Client: The target is lecithin:retinol acyltransferase from Anaeroplasma, possibly a single domain of it.

Target sequence: MPKWSLREAKMGDIIRVSIGKNMHHYGIYVSDSEVIQYGTGMDIFSKKEDVSIISTTIDDFINGKFLEVREYSVIEKLKKNSVAKTISLARARLGEAKYDILNNNCEHFVNECVFNKHESLEAEKYSENLKWFSVFLYKIWYKFIFNCLNIRGKIVT

Starting binder: SKREAKQRALQRLIEIFEKYGLDDPGSKFHDKYVAAKRAADDPDAIQEGLARVLLVLMAVVNDPDGGVNFSIDDMEEMMELLLIVAAN

Predicted complex (target, then binder):
């Protein structure tokens, strides 16, 4: 169960800002001048430009929002990569442009750098919402089609 | 009136499409967007407007390239709007 605080970021920390309901943008904090992240928060919704792993300032990452910093349980502290390894993994992927909201997003990226795990809780939640949305769309569509084909028994004989 | 509420709901759905760039001539969904907007702007075309909006949404959701990703908040709003338009 991930925990988040409002403390100042330290080198190697996972940081995030909110970008919507149950959605955050994540990055690896190296310094105030180097935050390594997969895209910027708003460009993940429409792929008008290639979304890539980039480095920005902390101020550009925050973009007027509230910064949260990941806190680790005792078990997580034992499993996580060192700060040096985390930064090395993050920097090695600069320029990668294979962003996918479900399978290769900013949360996947930070968890890979810190824990060597390909995980995103937000991708799972997004996938569930997209599935429900799709089911909803098709229910409305079939109701619409049914009403069009069935003139309510008034003229069809 | 119910017709006015439905038209306003369709027009709000079009505004959400525009938020995601579907009105850009470069969008692969542009032609579907144009048809949906034309119907949404016609008060006598509510049923066509519903069909056109659904066709846009189904095309976006089924796009294997994943070029447009509606936020969860926007998906929830669109479902509420679609219920208004689809009400008898």
């Amino acid at each position: 169960m991930p925990k988040w605080s409002l403390r100042e970021a330290k080198m190697g920390d996972i940081i995030r800002v909110s970008i919507g309901k149950n959605m955050h943008h994540y990055g690896i904090y190296v310094s105030d001048s180097e935050v390594i992240q997969y895209g910027t928060g708003m460009d993940i919704f429409s792929k008008k430009e290639d979304v890539s792993i980039i480095s920005t300032t902390i101020d550009d990452f925050i973009n007027g929002k509230f910064l949260e910093v990941r806190e680790y349980s005792v078990i997580e502290k034992l499993k996580k990569n060192s700060v040096a390894k985390t930064i090395s993994l993050a920097r090695a992927r600069l320029g990668e442009a294979k962003y996918d909201i479900l399978n290769n997003n900013c949360e996947h990226f930070v968890n890979e750098c810190v824990f060597n795990k390909h995980e995103s809780l937000e991708a799972e939640k997004y996938s569930e919402n997209l599935k429900w949305f799709s089911v909803f769309l098709y229910k409305i569509w079939y109701k619409f089609i049914f009403n069009c084909l069935n003139i309510r028994g008034k003229i069809v004989t | 009136s119910k017709r006015e509420a439905k038209q306003r709901a369709l027009q709000r759905l079009i505004e959400i499409f525009e938020k995601y760039g579907l009105d850009d001539p470069g969008s692969k969904f542009h032609d579907k967007y144009v048809a949906a907007k034309r119907a949404a702007d016609d008060p006598d075309a509510i049923q066509e407007g519903l069909a056109r909006v659904l066709l846009v949404l189904m095309a976006v959701v089924n796009d294997p390239d994943g070029g447009v990703n509606f936020s969860i908040d926007d998906m929830e709003e669109m479902m509420e709007l679609l219920l208004i338009v689809a009400a008898n």

Consultant: All structures and binding effects here are computed predictions rather than measurements.

Client: What happens with arginine in place of the binder's Asn62 and glutamate in place of Leu83?

Consultant: This variant is predicted to bind better and becomes the working design. Arg62 only grazes the target's Tyr138, to which asparagine hydrogen-bonds, while Glu83 keeps leucine's contact with the target's Phe136. These contacts don't explain the gain, and neither replacement can take sole credit.

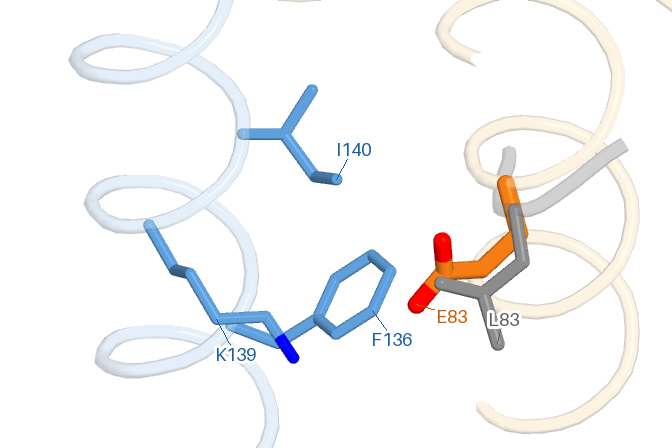
Glutamate in place of Leu83 near Phe136, Lys139 and Ile140, with the old side chain gray, the new one orange and target residues blue. Only one of the repeated predictions is pictured each time, with dashes for its possible hydrogen bonds; only those that persist from model to model count as bonds in the text.

Client: How about phenylalanine in place of Ala51 and leucine in place of Arg62?

Consultant: Predicted binding is about the same, so neither is kept. Phe51 adds the target's Trp141 to alanine's contact with Phe144, but binder positions 58 and 62 both lose touch with the target's Tyr138.

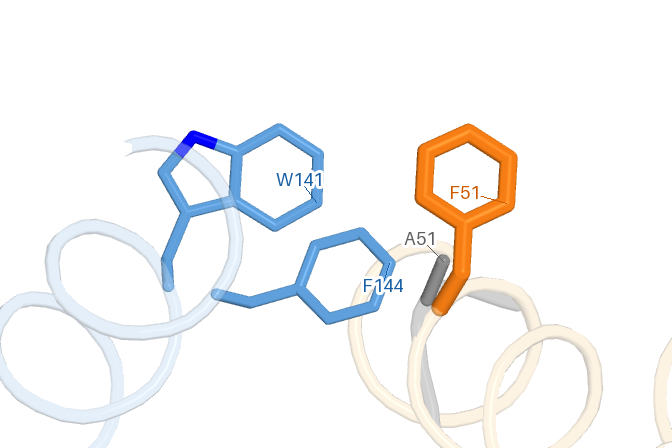
Phenylalanine in place of Ala51, beside the target's Trp141 and Phe144.

Client: And isoleucine in place of Met79, with tryptophan in place of Leu82?

Consultant: Predicted binding is essentially unchanged, and the working design stands. Ile79 still rests on the target's Phe133 and Phe136, and Trp82 extends beyond Phe136 to Ile140. The binder's Val61, Glu83 and Ala86 lose contacts, perhaps offsetting that reach.

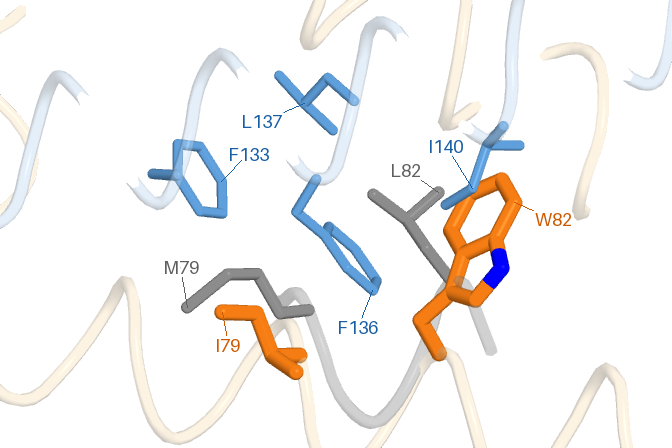
Isoleucine in place of Met79 and tryptophan in place of Leu82, with the target's Phe133, Phe136, Leu137 and Ile140.

Client: What about glycine in place of Leu57 and asparagine in place of Met75?

Consultant: That variant is predicted to bind far worse and is dropped. Glycine gives up nearly all of leucine's packing against the target's Phe133 and Leu137. Asn75 hydrogen-bonds to the target's Asn129 and retains Phe133, but loses Tyr126 and Leu130, and the binder shifts position. Stripping hydrophobic cover from this patch probably costs more than a hydrogen bond repays.

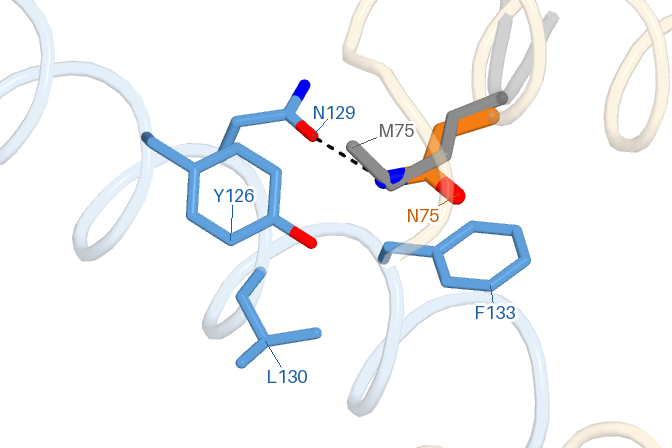
Asparagine in place of Met75, near the target's Tyr126, Asn129, Leu130 and Phe133.

Client: What does tyrosine in place of both Gly67 and Ala86 do?

Consultant: It leaves predicted binding much as it is, so neither is adopted. Tyr67 turns a glancing contact with the target's Lys47 into packing and a backbone hydrogen bond. Tyr86 keeps the target's Ile140, adds Lys143 and hydrogen-bonds to Asn147. The contacts don't show why this brings no gain.

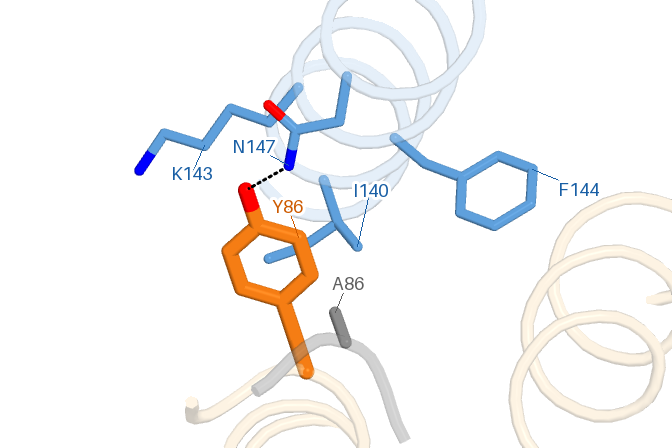
Tyrosine in place of Ala86, with the target's Ile140, Lys143, Phe144 and Asn147.

Client: And phenylalanine in place of Ala51, with isoleucine in place of Leu55?

Consultant: The pair is expected neither to help nor to hurt, and is set aside. Phe51 again adds the target's Trp141, which Ile55 contacts just as leucine does.

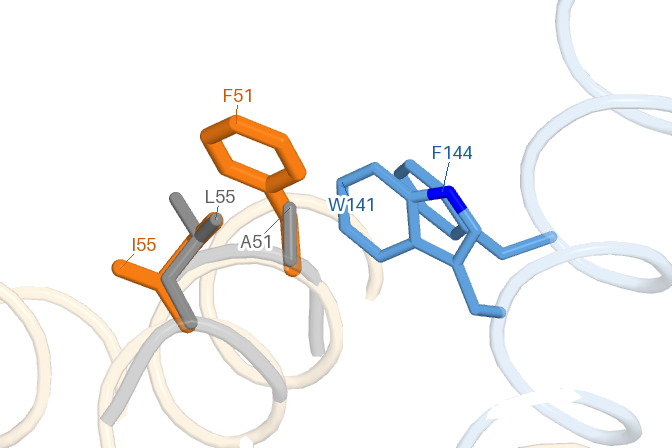
Phenylalanine in place of Ala51 and isoleucine in place of Leu55, by the target's Trp141 and Phe144.

Client: How does tryptophan in place of Met75 fare with tyrosine in place of Glu76?

Consultant: Predicted binding is weaker, so the working design stays. Trp75 trades the target's Tyr126 and Asn129 for Leu137, while Tyr76 swaps a salt bridge with the target's Lys21 for packing on Phe133. The binder's Leu57 and Val61 lose that same Phe133, suggesting the new rings crowd them out.

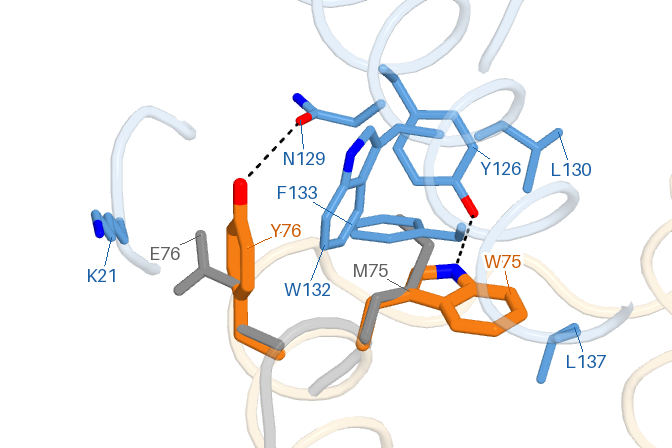
Tryptophan in place of Met75 and tyrosine in place of Glu76, among the target's Lys21, Tyr126, Asn129, Leu130, Trp132, Phe133 and Leu137.

Client: What about leucine in place of Val61 and glycine in place of Ala86?

Consultant: Predicted binding holds steady, and neither is carried forward. Leu61 keeps the target's Phe133 and exchanges Leu130 for Ser134 and Leu137, which the binder's Met58 stops touching. Gly86 lets go of the target's Ile140, so that contact may matter little.

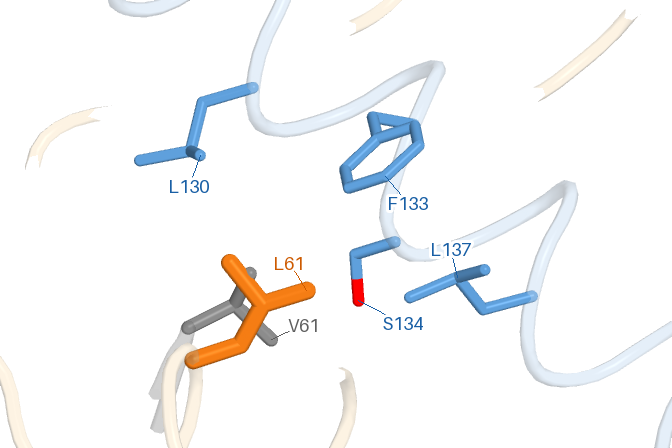
Leucine in place of Val61, near the target's Leu130, Phe133, Ser134 and Leu137.

Client: And phenylalanine in place of Met58, with tyrosine in place of Glu76?

Consultant: This is expected to be a stronger binder and becomes the working design. Phe58 meets the same target residues as methionine, Leu137, Tyr138 and Trp141, and a rigid ring may suit those aromatic neighbours better. Tyr76 gives up the Lys21 salt bridge and hydrogen-bonds to the target's Asn129. Either could supply the gain, though the earlier loss with Tyr76 now looks more connected to Trp75.

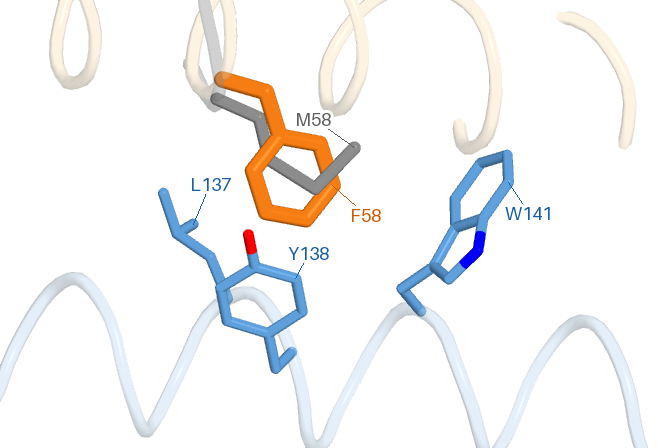
Phenylalanine in place of Met58, against the target's Leu137, Tyr138 and Trp141.

Client: What comes of methionine in place of Gln47 and valine in place of Ser71?

Consultant: Predicted binding is improved, and both join the working design. Met47 lies against the target's Phe144, which glutamine only brushes. In the binder's loop, serine scarcely reaches the target's Met23, whereas Val71 nestles among Ile19, Met23, Met42 and Phe45. The binder's Asn69 also gains packing and a backbone hydrogen bond with Phe45. Both replacements bring nonpolar side chains to greasy surfaces, a plausible reason for the gain.

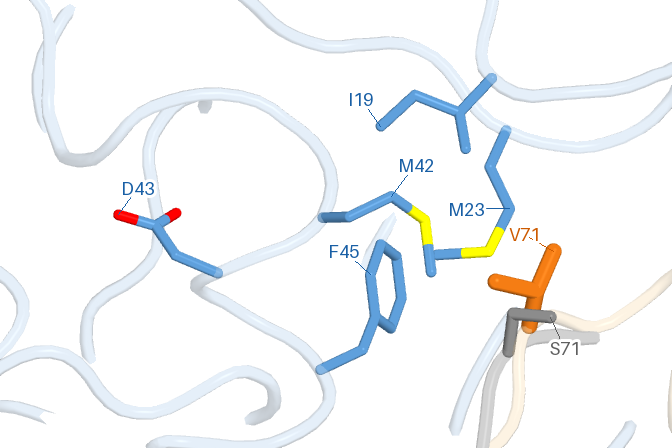
Valine in place of Ser71, with the target's Ile19, Met23, Met42, Asp43 and Phe45.

Client: How about leucine in place of Lys19 and isoleucine in place of Asn69?

Consultant: Predicted binding is much weaker, so both are discarded. Leu19 loses lysine's contact with the target's Met42. Ile69 keeps the target's Ile101 and adds Tyr126, but loses both packing and backbone bonding with Phe45, which the binder's Tyr20 also leaves. Asparagine can adopt backbone shapes that branched isoleucine resists, so the loop may no longer fit.

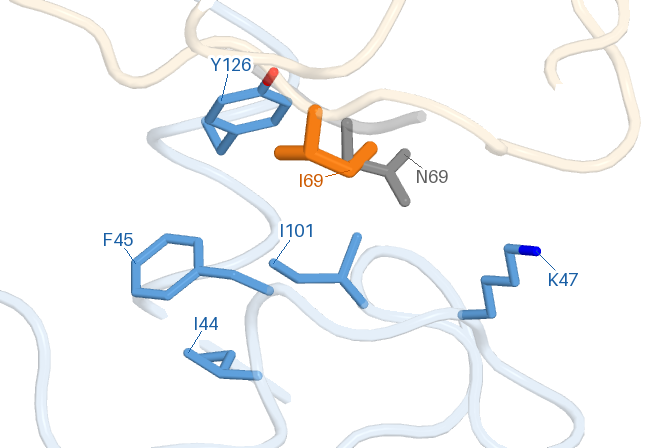
Isoleucine in place of Asn69, near the target's Ile44, Phe45, Lys47, Ile101 and Tyr126.

Client: And arginine in place of Gly67, with phenylalanine in place of Ile72?

Consultant: Together they are expected to hurt, and neither is retained. Arg67 gains a backbone hydrogen bond to the target's Lys47 and a salt bridge with Asp50. Phe72 touches the same target residues as isoleucine, but the binder's Asp73 loses its hold on the target's Gly20, Lys21 and Asn22. The larger ring may push it away.

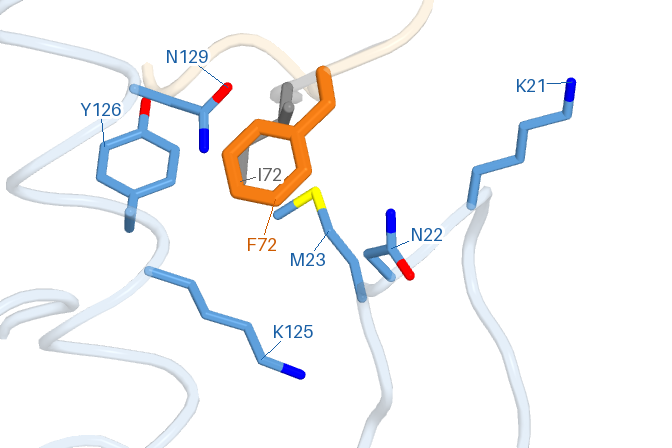
Phenylalanine in place of Ile72, among the target's Lys21, Asn22, Met23, Lys125, Tyr126 and Asn129.

Client: What about glycine in place of Ala45 and methionine in place of Ala51?

Consultant: Predicted binding is effectively unchanged, so the working design remains. Binder position 45 has no lasting target contact either way, and Met51 adds the target's Trp141 to Phe144.

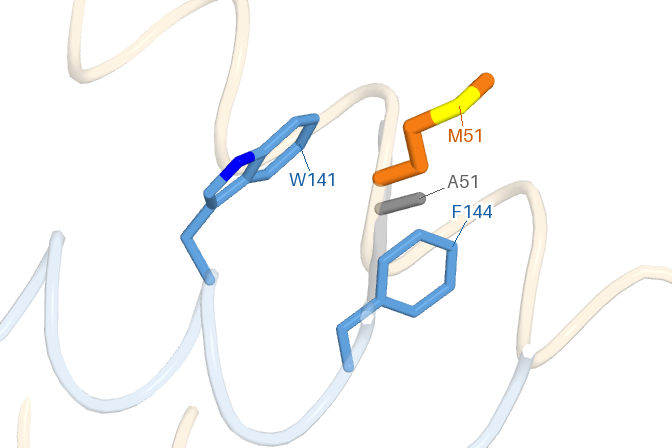
Methionine in place of Ala51, beside the target's Trp141 and Phe144.

Client: And methionine in place of Ala51 with alanine in place of Val85?

Consultant: This is predicted to bind about equally well and isn't adopted. Met51 again reaches the target's Trp141, position 85 stays off the interface, and the binder's Asn88 gains a hydrogen bond to the target's Asn147.

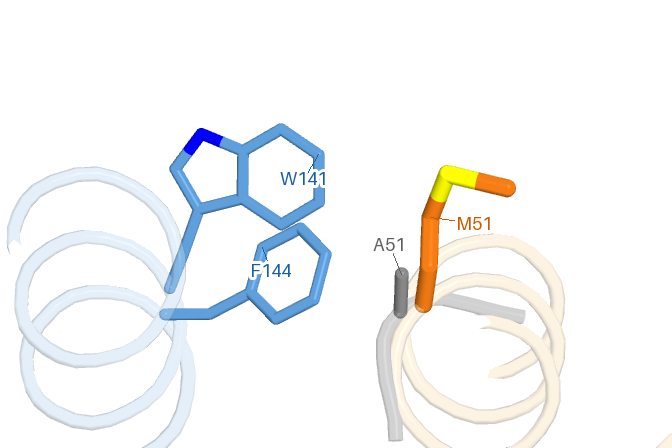
The target's Trp141 and Phe144, with methionine in place of Ala51.

Client: What about asparagine in place of Ser27, alongside methionine in place of Ala51?

Consultant: Predicted binding stays level, and both are left out. Neither residue at binder position 27 steadily touches the target, and Met51 adds Trp141 as before. The binder's Leu54, Leu55 and Phe58 already cover that ring, which may make further contact redundant.

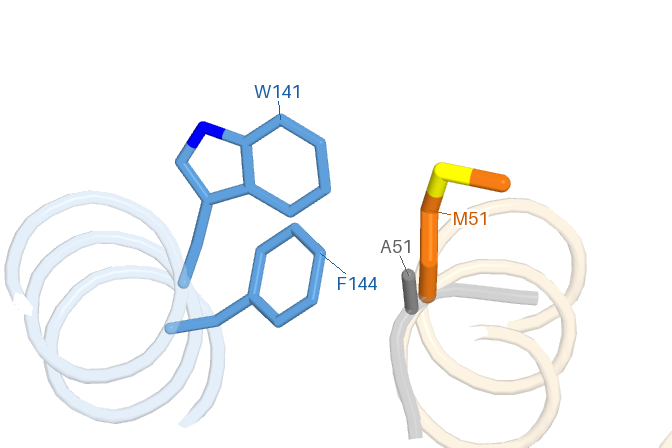
Methionine in place of Ala51, near the target's Trp141 and Phe144.

Client: How do methionine in place of Val71 and phenylalanine in place of Leu82 fare?

Consultant: They leave predicted binding about the same and aren't kept. Met71 retains the target's Ile19 and Phe45 but loses Met23 and Met42, while Phe82 adds the target's Leu137 and Ile140 to Phe136. The effects may cancel, or both may be small.

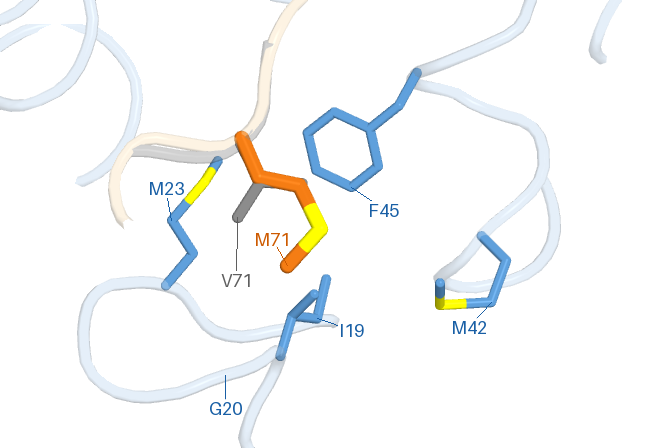
Methionine in place of Val71, with the target's Ile19, Gly20, Met23, Met42 and Phe45.

Client: And alanine in place of Gly66, with tyrosine in place of Phe70?

Consultant: That variant is expected to be a far weaker binder and is dropped. Gly66 and Phe70 make backbone hydrogen bonds to the target's Lys47 and Tyr126 respectively, and both vanish. The binder shifts, its Asn69 loses the bond to Phe45, and its Asp65 nears the target's like-charged Asp100. An added methyl or hydroxyl group may be enough to distort this loop.

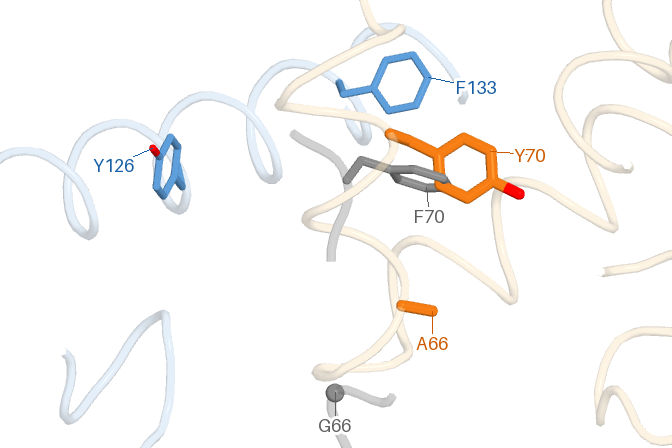
Alanine in place of Gly66 and tyrosine in place of Phe70, with the target's Tyr126 and Phe133.

Client: Which design is best overall?

Consultant: The one with Met47, Phe58, Arg62, Val71, Tyr76 and Glu83. It is predicted to bind far better than the start, with a confidently modelled interface.

Final binder: SKREAKQRALQRLIEIFEKYGLDDPGSKFHDKYVAAKRAADDPDAIMEGLARVLLVLFAVVRDPDGGVNFVIDDMYEMMELLEIVAAN

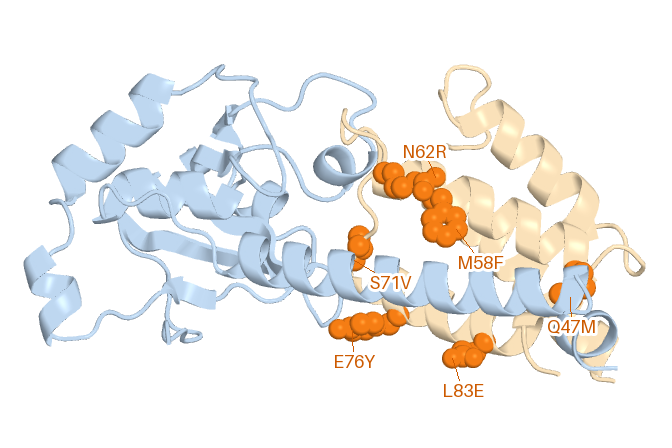
The whole final complex, with the target pale blue, the binder pale orange and side chains differing from the start as orange spheres.

Client: What does this target want from a binder?

Consultant: The predictions favor hydrophobic cover along the target helix from Tyr126 to Phe144, supplied by the binder's Met47, Leu54, Leu57, Phe58, Val61, Met75 and Met79. They also favor a nonpolar residue such as Val71 against the target's Ile19, Met23, Met42 and Phe45. Polar contacts complete the fit: the binder's Gly66, Asn69 and Phe70 make backbone hydrogen bonds, Asp73 holds the target's Lys21 and Asn22, and Tyr76 bonds to its Asn129.

Extra bulk at binder positions 51, 82 and 86 brings no predicted gain. Because replacements come in pairs, individual blame is uncertain, but the predictions argue against glycine at 57, asparagine or tryptophan at 75, a large ring at 72, and disturbing the loop at 66, 69 and 70.